# Side-chain swaps in a minibinder against a Zhihengliuella protease

The target is a Zn-dependent protease from Zhihengliuella.

Target sequence: MAGIKRDPESLLPVIVDEAQADALVAGDDPCDAVVVHIAREQYREAAELVAETRLADPQNIRMRMLDTDLQRAMGKADAAISRLRALLEEFKGSSHEPMLNQYLGILYYSVGDLTGAEHRFQRALDLHTAAGSTPRRAELARRSLEAVHRRASLVR

Starting binder sequence: MSEEEREKLKIALISAKIEVARDVFGADSDEFKEIKAELEKKAETITDEELKAKQKRVIKGVLSQFN

Co-folded model of the target and the binder:
Amino acid sequence: MAGIKRDPESLLPVIVDEAQADALVAGDDPCDAVVVHIAREQYREAAELVAETRLADPQNIRMRMLDTDLQRAMGKADAAISRLRALLEEFKGSSHEPMLNQYLGILYYSVGDLTGAEHRFQRALDLHTAAGSTPRRAELARRSLEAVHRRASLVR
Amino acid sequence: MSEEEREKLKIALISAKIEVARDVFGADSDEFKEIKAELEKKAETITDEELKAKQKRVIKGVLSQFN
């Protein structure tokens, strides 16, 4: 996403270009807008787009995942984990499974469950490999594992 | 758009927004109570252009997923 980078330590999206982030909000993909709104702590705006998408496109899996990320951002990480686990189970075996494992890993990482995070990131990477995905598609999973391992070495 | 269709879309949109806000902010929070009151008040003034724009944006966003 132009104007958005994933922070290497938190694994959360951060805005690196405000004009490009504004263009995402004004653009045609409500999911990109929600990513920006969460990064800006604009939770009412994010919730509105989640609700609008739920009405018009209830099977938008990326938006259903972003709904759980909104709950994480609001301090409801346990609820977010529970819901994303349910979503992963619903779409087990689908082409969405790597993305859902990746975001579940980020949720575990955000609450300091490094073992759960590592397991989920490794599962995402394994699924990308099995699907023959490009190295670029698997890159977030690899970088996430590196972050887990760095953080785990500091806990020693 | 007919008056009946406008009322159905308005009710569905407001209900979905209240439901998500309840879920995100919590039913007992001051934030949710304020959002609910604002949504109910806004529902009486929302225009056909506003309703159509929200519907169109979501539909267009769905189509972009084919790429």

All structures and binding outcomes here are computed predictions, not measurements.

## 1. A16R

The A16R variant's predicted grip on the target is looser than before. The swap replaces a small side chain in binder helix 1 with a long, positive one. Neither version can be placed reliably on the target, so contacts cannot explain the decline. The starting binder remains the reference, meaning the best design so far, on which the next is built.

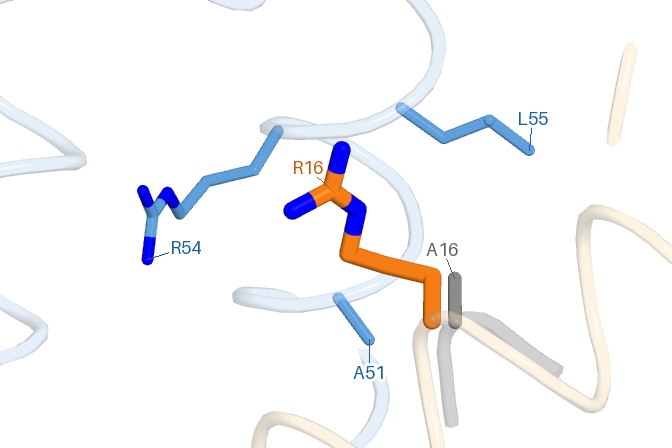
A16R, with the old side chain in gray, the new one in orange, and target residues Ala51, Arg54 and Leu55 in blue. Each close-up shows one of several predicted models, with close polar atoms joined by dashes; the text follows the consensus of the predictions, so the two can differ.

## 2. V62N

Adding V62N to the binder should make binding about the same. A hydrophobic valine in helix 3 becomes a polar asparagine, and the binder's placement is uncertain with either. The swap is not kept.

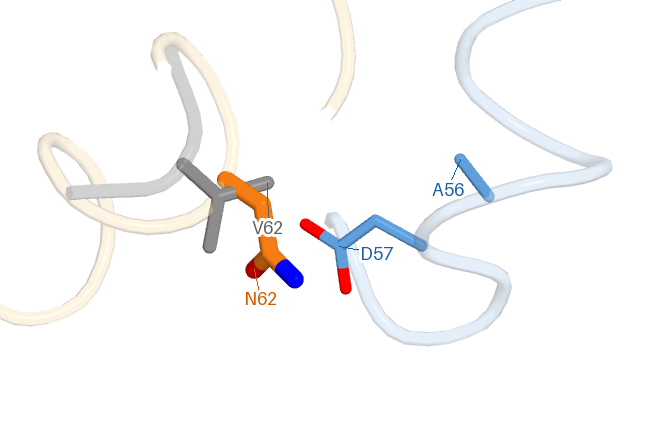
V62N with target residues Ala56 and Asp57.

## 3. K42R+K52E

Binding after K42R+K52E is predicted to be stronger. The binder now has a credible placement, in which its Arg42, in helix 2, forms a salt bridge with target Glu48. Binder Glu52 reverses a charge in helix 3 but makes no lasting contact with the target. The salt bridge is a plausible contributor, although the effects of the two swaps cannot be separated. Both enter the reference.

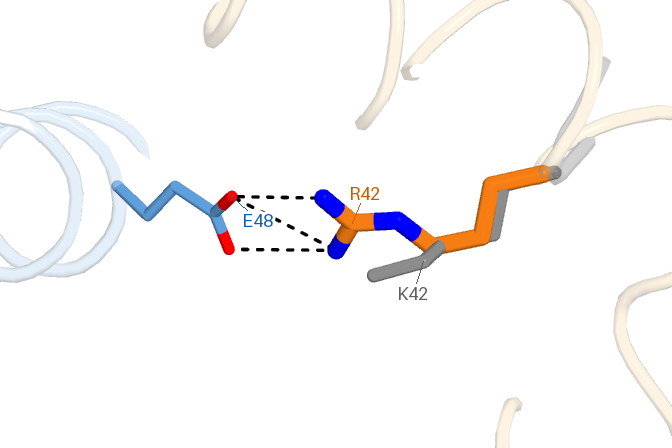
K42R with target residue Glu48.

## 4. K8E

With the reference as the baseline, K8E raises predicted affinity. Neither lysine nor glutamate at this helix 1 position engages the target steadily, and binder Ala12 loses its packing against target Leu55. The contacts therefore do not explain the gain, which might reflect the binder's overall charge. K8E is carried forward.

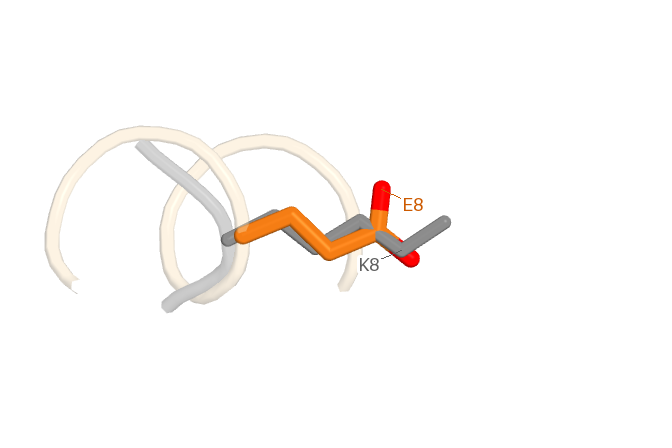
K8E, with no target residue close enough to draw.

## 5. G61Q

The G61Q variant's modelled grip is looser than before. Binder Gly61, in helix 3, only grazes target Ala56, whereas glutamine rests against it. Added contact does not guarantee a better design, and the source of the penalty is unclear. The reference keeps glycine.

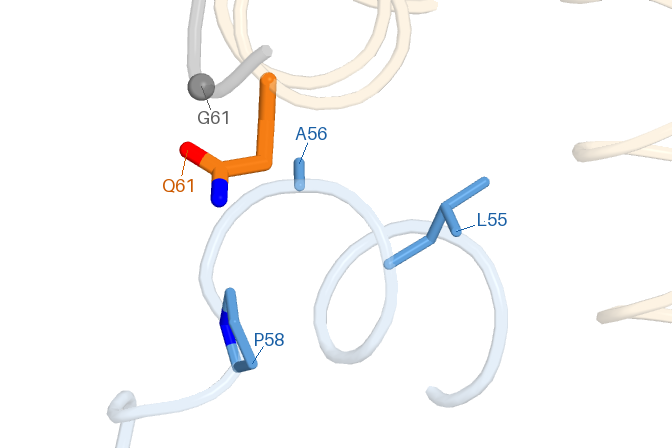
G61Q, with the old binder laid onto the new pose, beside target Leu55, Ala56 and Pro58.

## 6. A12G+Q55L

Adding A12G+Q55L should make binding much weaker. In the reference, binder Ala12 in helix 1 brushes target Leu55, while binder Gln55 in helix 3 has no steady partner. The variant has no dependable placement. Glycine may destabilize helix 1 by making its backbone more flexible, but either swap could be responsible. Both are dropped.

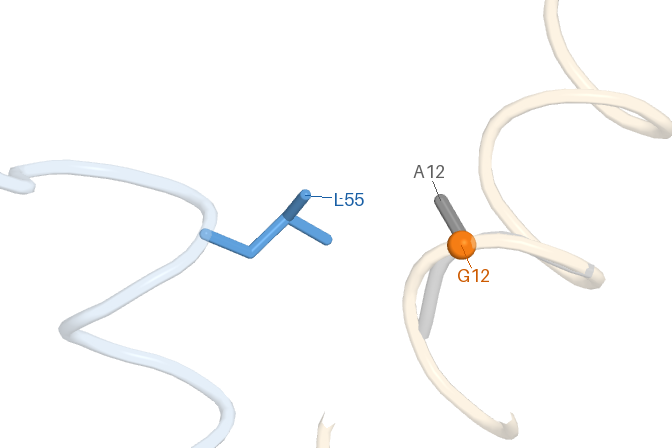
A12G with target residue Leu55.

## 7. V24L

Binding after V24L is expected to be stronger. Binder Val24, near the end of helix 1, lies against target Leu70 and Met74 and has a backbone hydrogen bond to target Lys76. Leucine preserves these contacts and also reaches target Ala47 and Gln71, suggesting that the longer side chain fills this largely hydrophobic patch better.

Elsewhere, binder Val20 gains contact with target Arg54, binder Gln55 hydrogen-bonds to target Glu52, and binder Asp23 no longer sits near the like charge of target Asp67. V24L joins the reference.

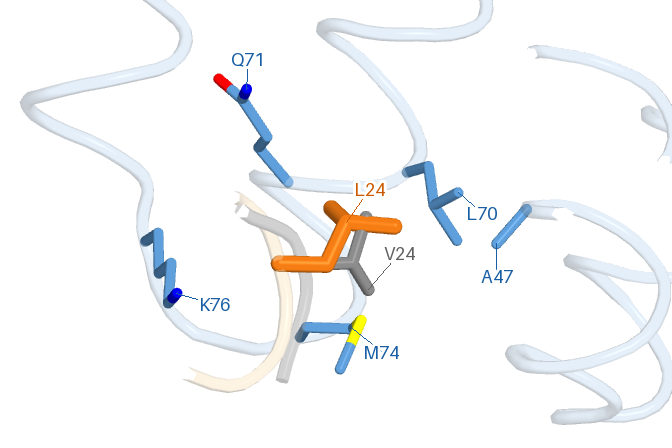
V24L with target residues Ala47, Leu70, Gln71, Met74 and Lys76.

## 8. L39I

Relative to the reference, L39I lowers computed affinity. Binder Leu39 in helix 2 makes glancing contact with target Glu48, which isoleucine does not maintain. Binder Lys17 also loses its packing and salt bridge with target Glu52, and binder Leu24 loses target Ala47.

Binder Asp23 gains a salt bridge to target Arg54 and a backbone hydrogen bond to target Gln71, but again approaches the negative target Asp67. Branching closer to the backbone may shift how the helices sit. Leucine stays.

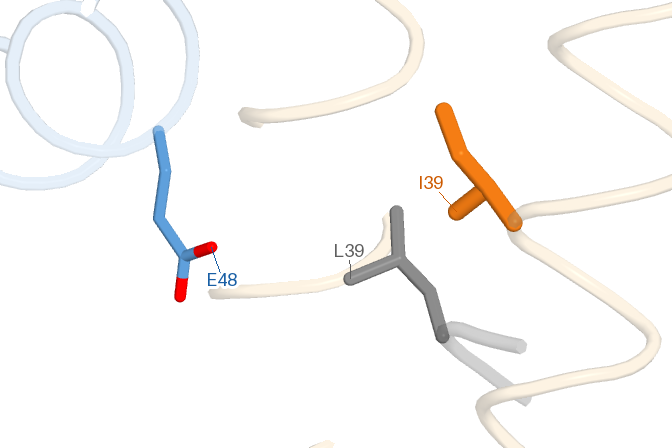
L39I with target residue Glu48.

## 9. G26T

The G26T variant's predicted grip is far looser than before. Position 26 lies in the binder loop after helix 1, and either residue only skims target Lys76. The wider changes repeat those of design 8, including the loss of the bridge from binder Lys17 to target Glu52. Glycine can adopt backbone angles that strain threonine, so the turn may need it, though the contacts alone do not explain the size of the drop. The reference is unchanged.

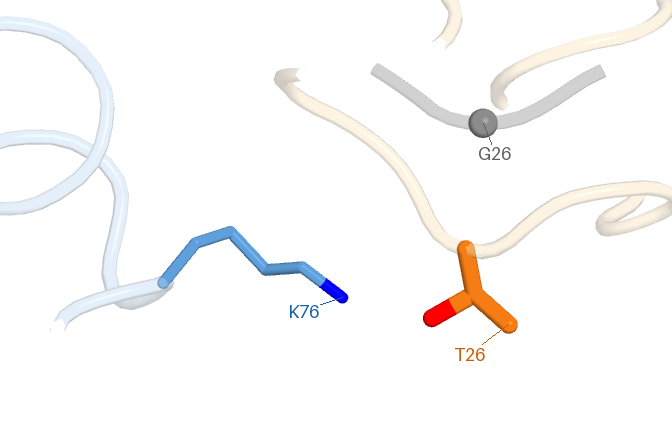
G26T with target residue Lys76.

## 10. A16Y+G61M

Adding A16Y+G61M should weaken binding greatly. Beforehand, binder Ala16 in helix 1 nestles against target Leu55, and binder Gly61 in helix 3 lightly touches target Ala56. Afterward, the binder cannot be positioned reliably. Crowding at position 16 would fit both this result and A16R, but methionine may share the blame. Neither swap is kept.

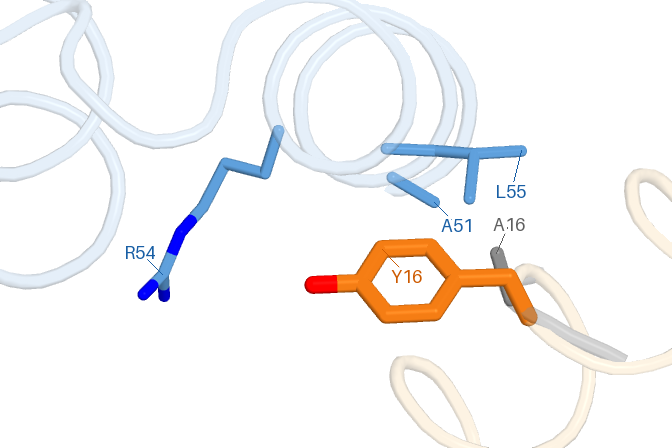
A16Y with target residues Ala51, Arg54 and Leu55.

## 11. F25N

Binding after F25N is predicted to be much weaker. Binder Phe25, at the end of helix 1, presses against target Met74, and with asparagine the complex has no trustworthy arrangement. A small polar amide is probably a poor partner for the greasy methionine side chain. The reference retains phenylalanine.

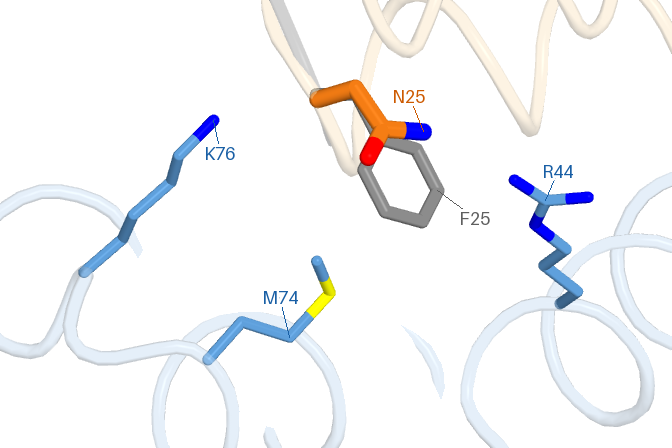
F25N, with the variant laid onto the earlier design's pose, beside target Arg44, Met74 and Lys76.

## 12. E34W

Against the reference, E34W sharply lowers predicted affinity. Binder Glu34 in helix 2 forms a salt bridge with target Arg44, whereas the tryptophan variant finds no reliable placement. The swap removes a complementary charge and adds a bulky ring, and either could account for the loss. It is discarded.

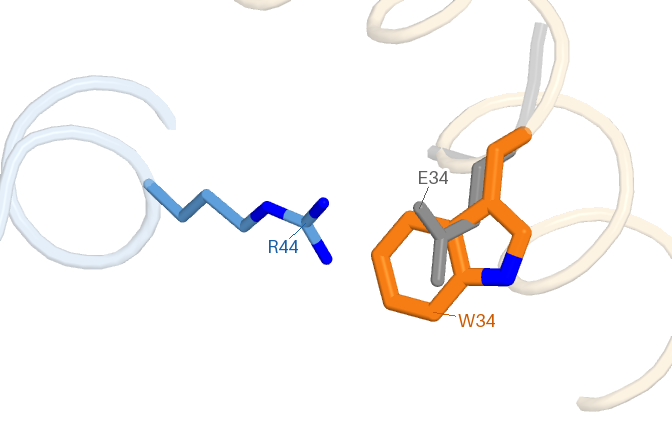
E34W, with the variant laid onto the earlier design's pose, beside target Arg44.

## 13. A12L

The A12L variant's computed grip is tighter than before. Leucine at this helix 1 position, like alanine, makes only marginal contact with target Leu55. The new packing appears elsewhere, between binder Gln65 and target Pro58. The benefit may thus be indirect, since the local contacts do not explain it. A12L is carried forward.

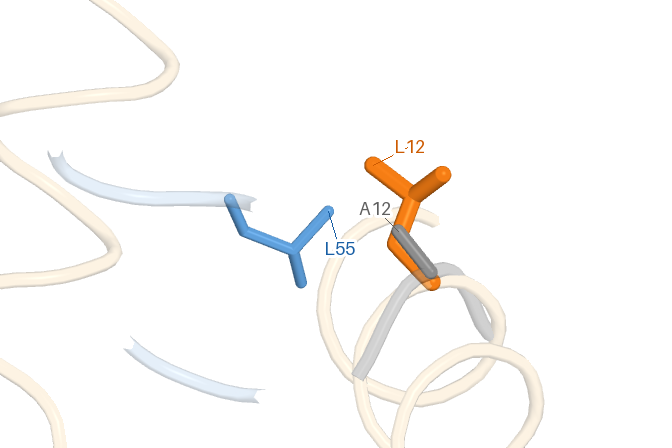
A12L with target residue Leu55.

## 14. K17Q+F25L+G61Q

Adding K17Q+F25L+G61Q should make binding tighter. In helix 1, binder Lys17 contacts target Glu48, Ala51 and Glu52, forming salt bridges with both glutamates, while glutamine keeps only the packing against Glu48. By now binder Phe25 touches target Tyr43, Arg44 and Met74. Leucine stays hydrophobic and retains Met74, trading the others for target Lys76.

In helix 3, binder Gly61 scarcely reaches target Leu55 and Ala56, but glutamine settles against target Pro30, Thr53 and Ala56 and hydrogen-bonds to Thr53. Elsewhere, binder Asp23 exchanges its hydrogen bond to target Gln71 for a salt bridge to target Arg54 and a backbone hydrogen bond to target Arg83. Binder Leu24 trades target Ala47 for Asp67, and binder Leu13 loses target Leu55.

G61Q alone is unfavorable in design 5, so either its value depends on its surroundings or the other swaps outweigh its cost. All three enter the reference, with none singled out for credit.

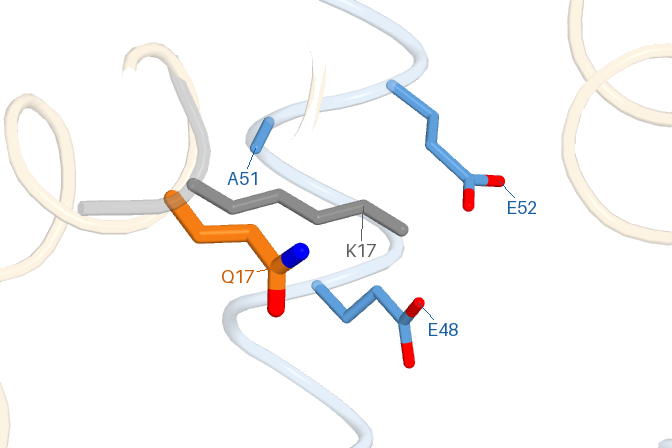
K17Q with target residues Glu48, Ala51 and Glu52.

## 15. V20F+Q65H

Modelled binding after V20F+Q65H is weaker. Binder Val20 in helix 1 fits among target Ala47, Val50, Ala51 and Arg54, while phenylalanine leaves Ala47 and extends to target Asp67. In helix 3, binder Gln65 hydrogen-bonds to the backbone of target Ala56 and leans on target Asp57, whereas histidine merely grazes Ala56.

Binder Leu24, Glu31 and Ile35 gain contact with target Arg83, Lys76 and Tyr43, respectively. However, binder Asp23 loses its links to target Arg54 and Arg83, and binder Leu24 loses target Leu70. An oversized ring, a missing hydrogen bond or both could explain the decline. Neither swap is kept.

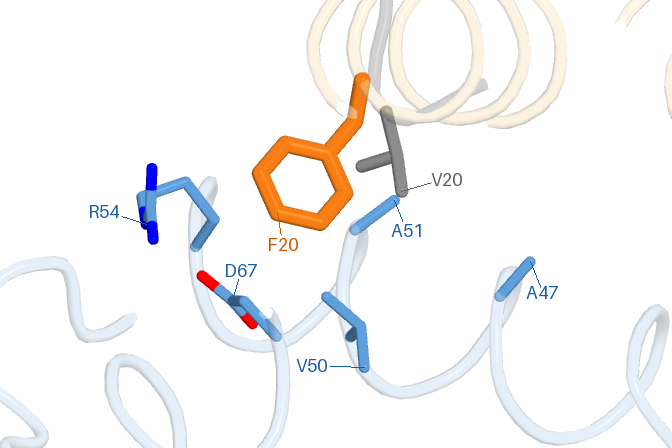
V20F with target residues Ala47, Val50, Ala51, Arg54 and Asp67.

## 16. K54A

With the reference as the baseline, K54A greatly lowers expected affinity. Binder Lys54 in helix 3 forms a salt bridge with target Glu48. Alanine has no stable contact, and the binder sits differently on the target. This suggests that the charge pair helps set the binder's orientation. Lysine stays.

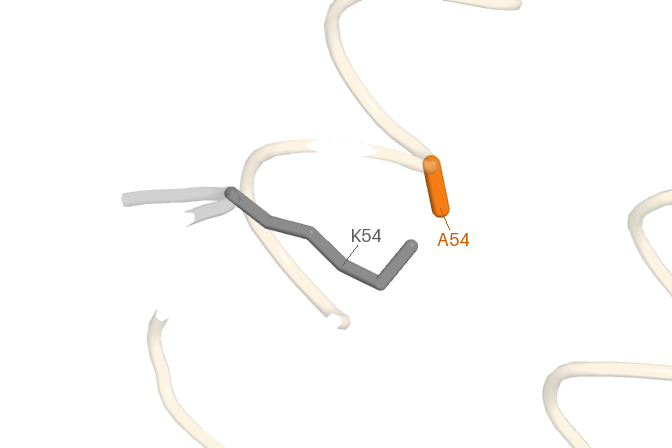
K54A, with the old binder laid onto the new pose and no target residue near enough to draw.

## 17. I14L

The I14L variant's predicted grip is tighter than before. Neither side chain at this helix 1 position has a steady target partner, but contacts shift elsewhere. In helix 2, binder Ile35 now meets target Tyr43 and Met74, and binder Leu39 meets target Arg44. Binder Leu25 loses target Lys76, and the salt bridges from binder Glu38 to target Arg44 and from binder Arg57 to target Glu48 disappear. Leucine may adjust the binder's internal packing so that helix 2 lies better against the target. I14L is kept.

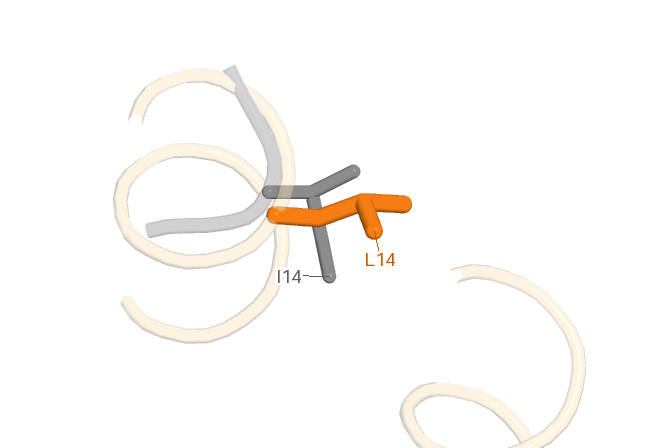
I14L, with no target residue close enough to draw.

## What this target wants from a binder

Design 17 is the best overall, with a confidently modelled interface and far better predicted binding than the start. It carries K8E+A12L+I14L+K17Q+V24L+F25L+K42R+K52E+G61Q.

Final binder sequence: MSEEEREELKILLLSAQIEVARDLLGADSDEFKEIKAELEKRAETITDEELEAKQKRVIKQVLSQFN

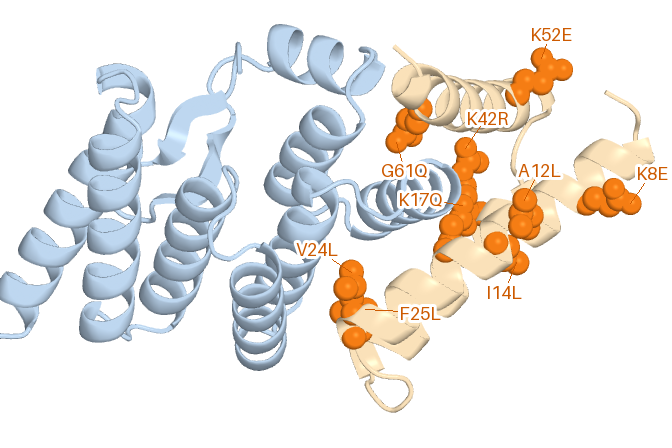
The final complex, with the target in pale blue, the binder in pale orange, and side chains that differ from the start as orange spheres.

The predictions favor a hydrophobic face on helix 1, built from small and medium side chains. Binder Leu12 and Ala16 cover target Leu55, and binder Val20 fits among target Ala47, Val50, Ala51 and Arg54. Binder Leu24 reaches target Leu70 and Gln71, while binder Leu25 covers target Met74. Helix 2 extends this surface through Ile35 and Leu39, around target Tyr43 and Arg44.

Around that face, the favored design supplies complementary charges. Acidic binder Asp23 pairs with target Arg54 and Arg83, and binder Glu31 with target Lys76. On helix 3, basic Lys54 pairs with target Glu48 and Glu52, binder Arg57 with target Glu52, and binder Lys60 with target Asp28. Binder Gln61 and Gln65 add hydrogen bonds to target Thr53 and the backbone of target Ala56. Binder Arg42 ends up beside the like-charged target Arg44, so its early salt bridge does not appear essential.

The predictions argue against a polar asparagine at binder position 25, isoleucine at 39, threonine in place of loop Gly26, tryptophan in place of Glu34, and loss of the Lys54 side chain. More tentatively, they disfavor bulk at 16 and 20 and glycine at 12. They also favor Glu8 and Leu14, binder residues that improve the design without any steady contact with the target.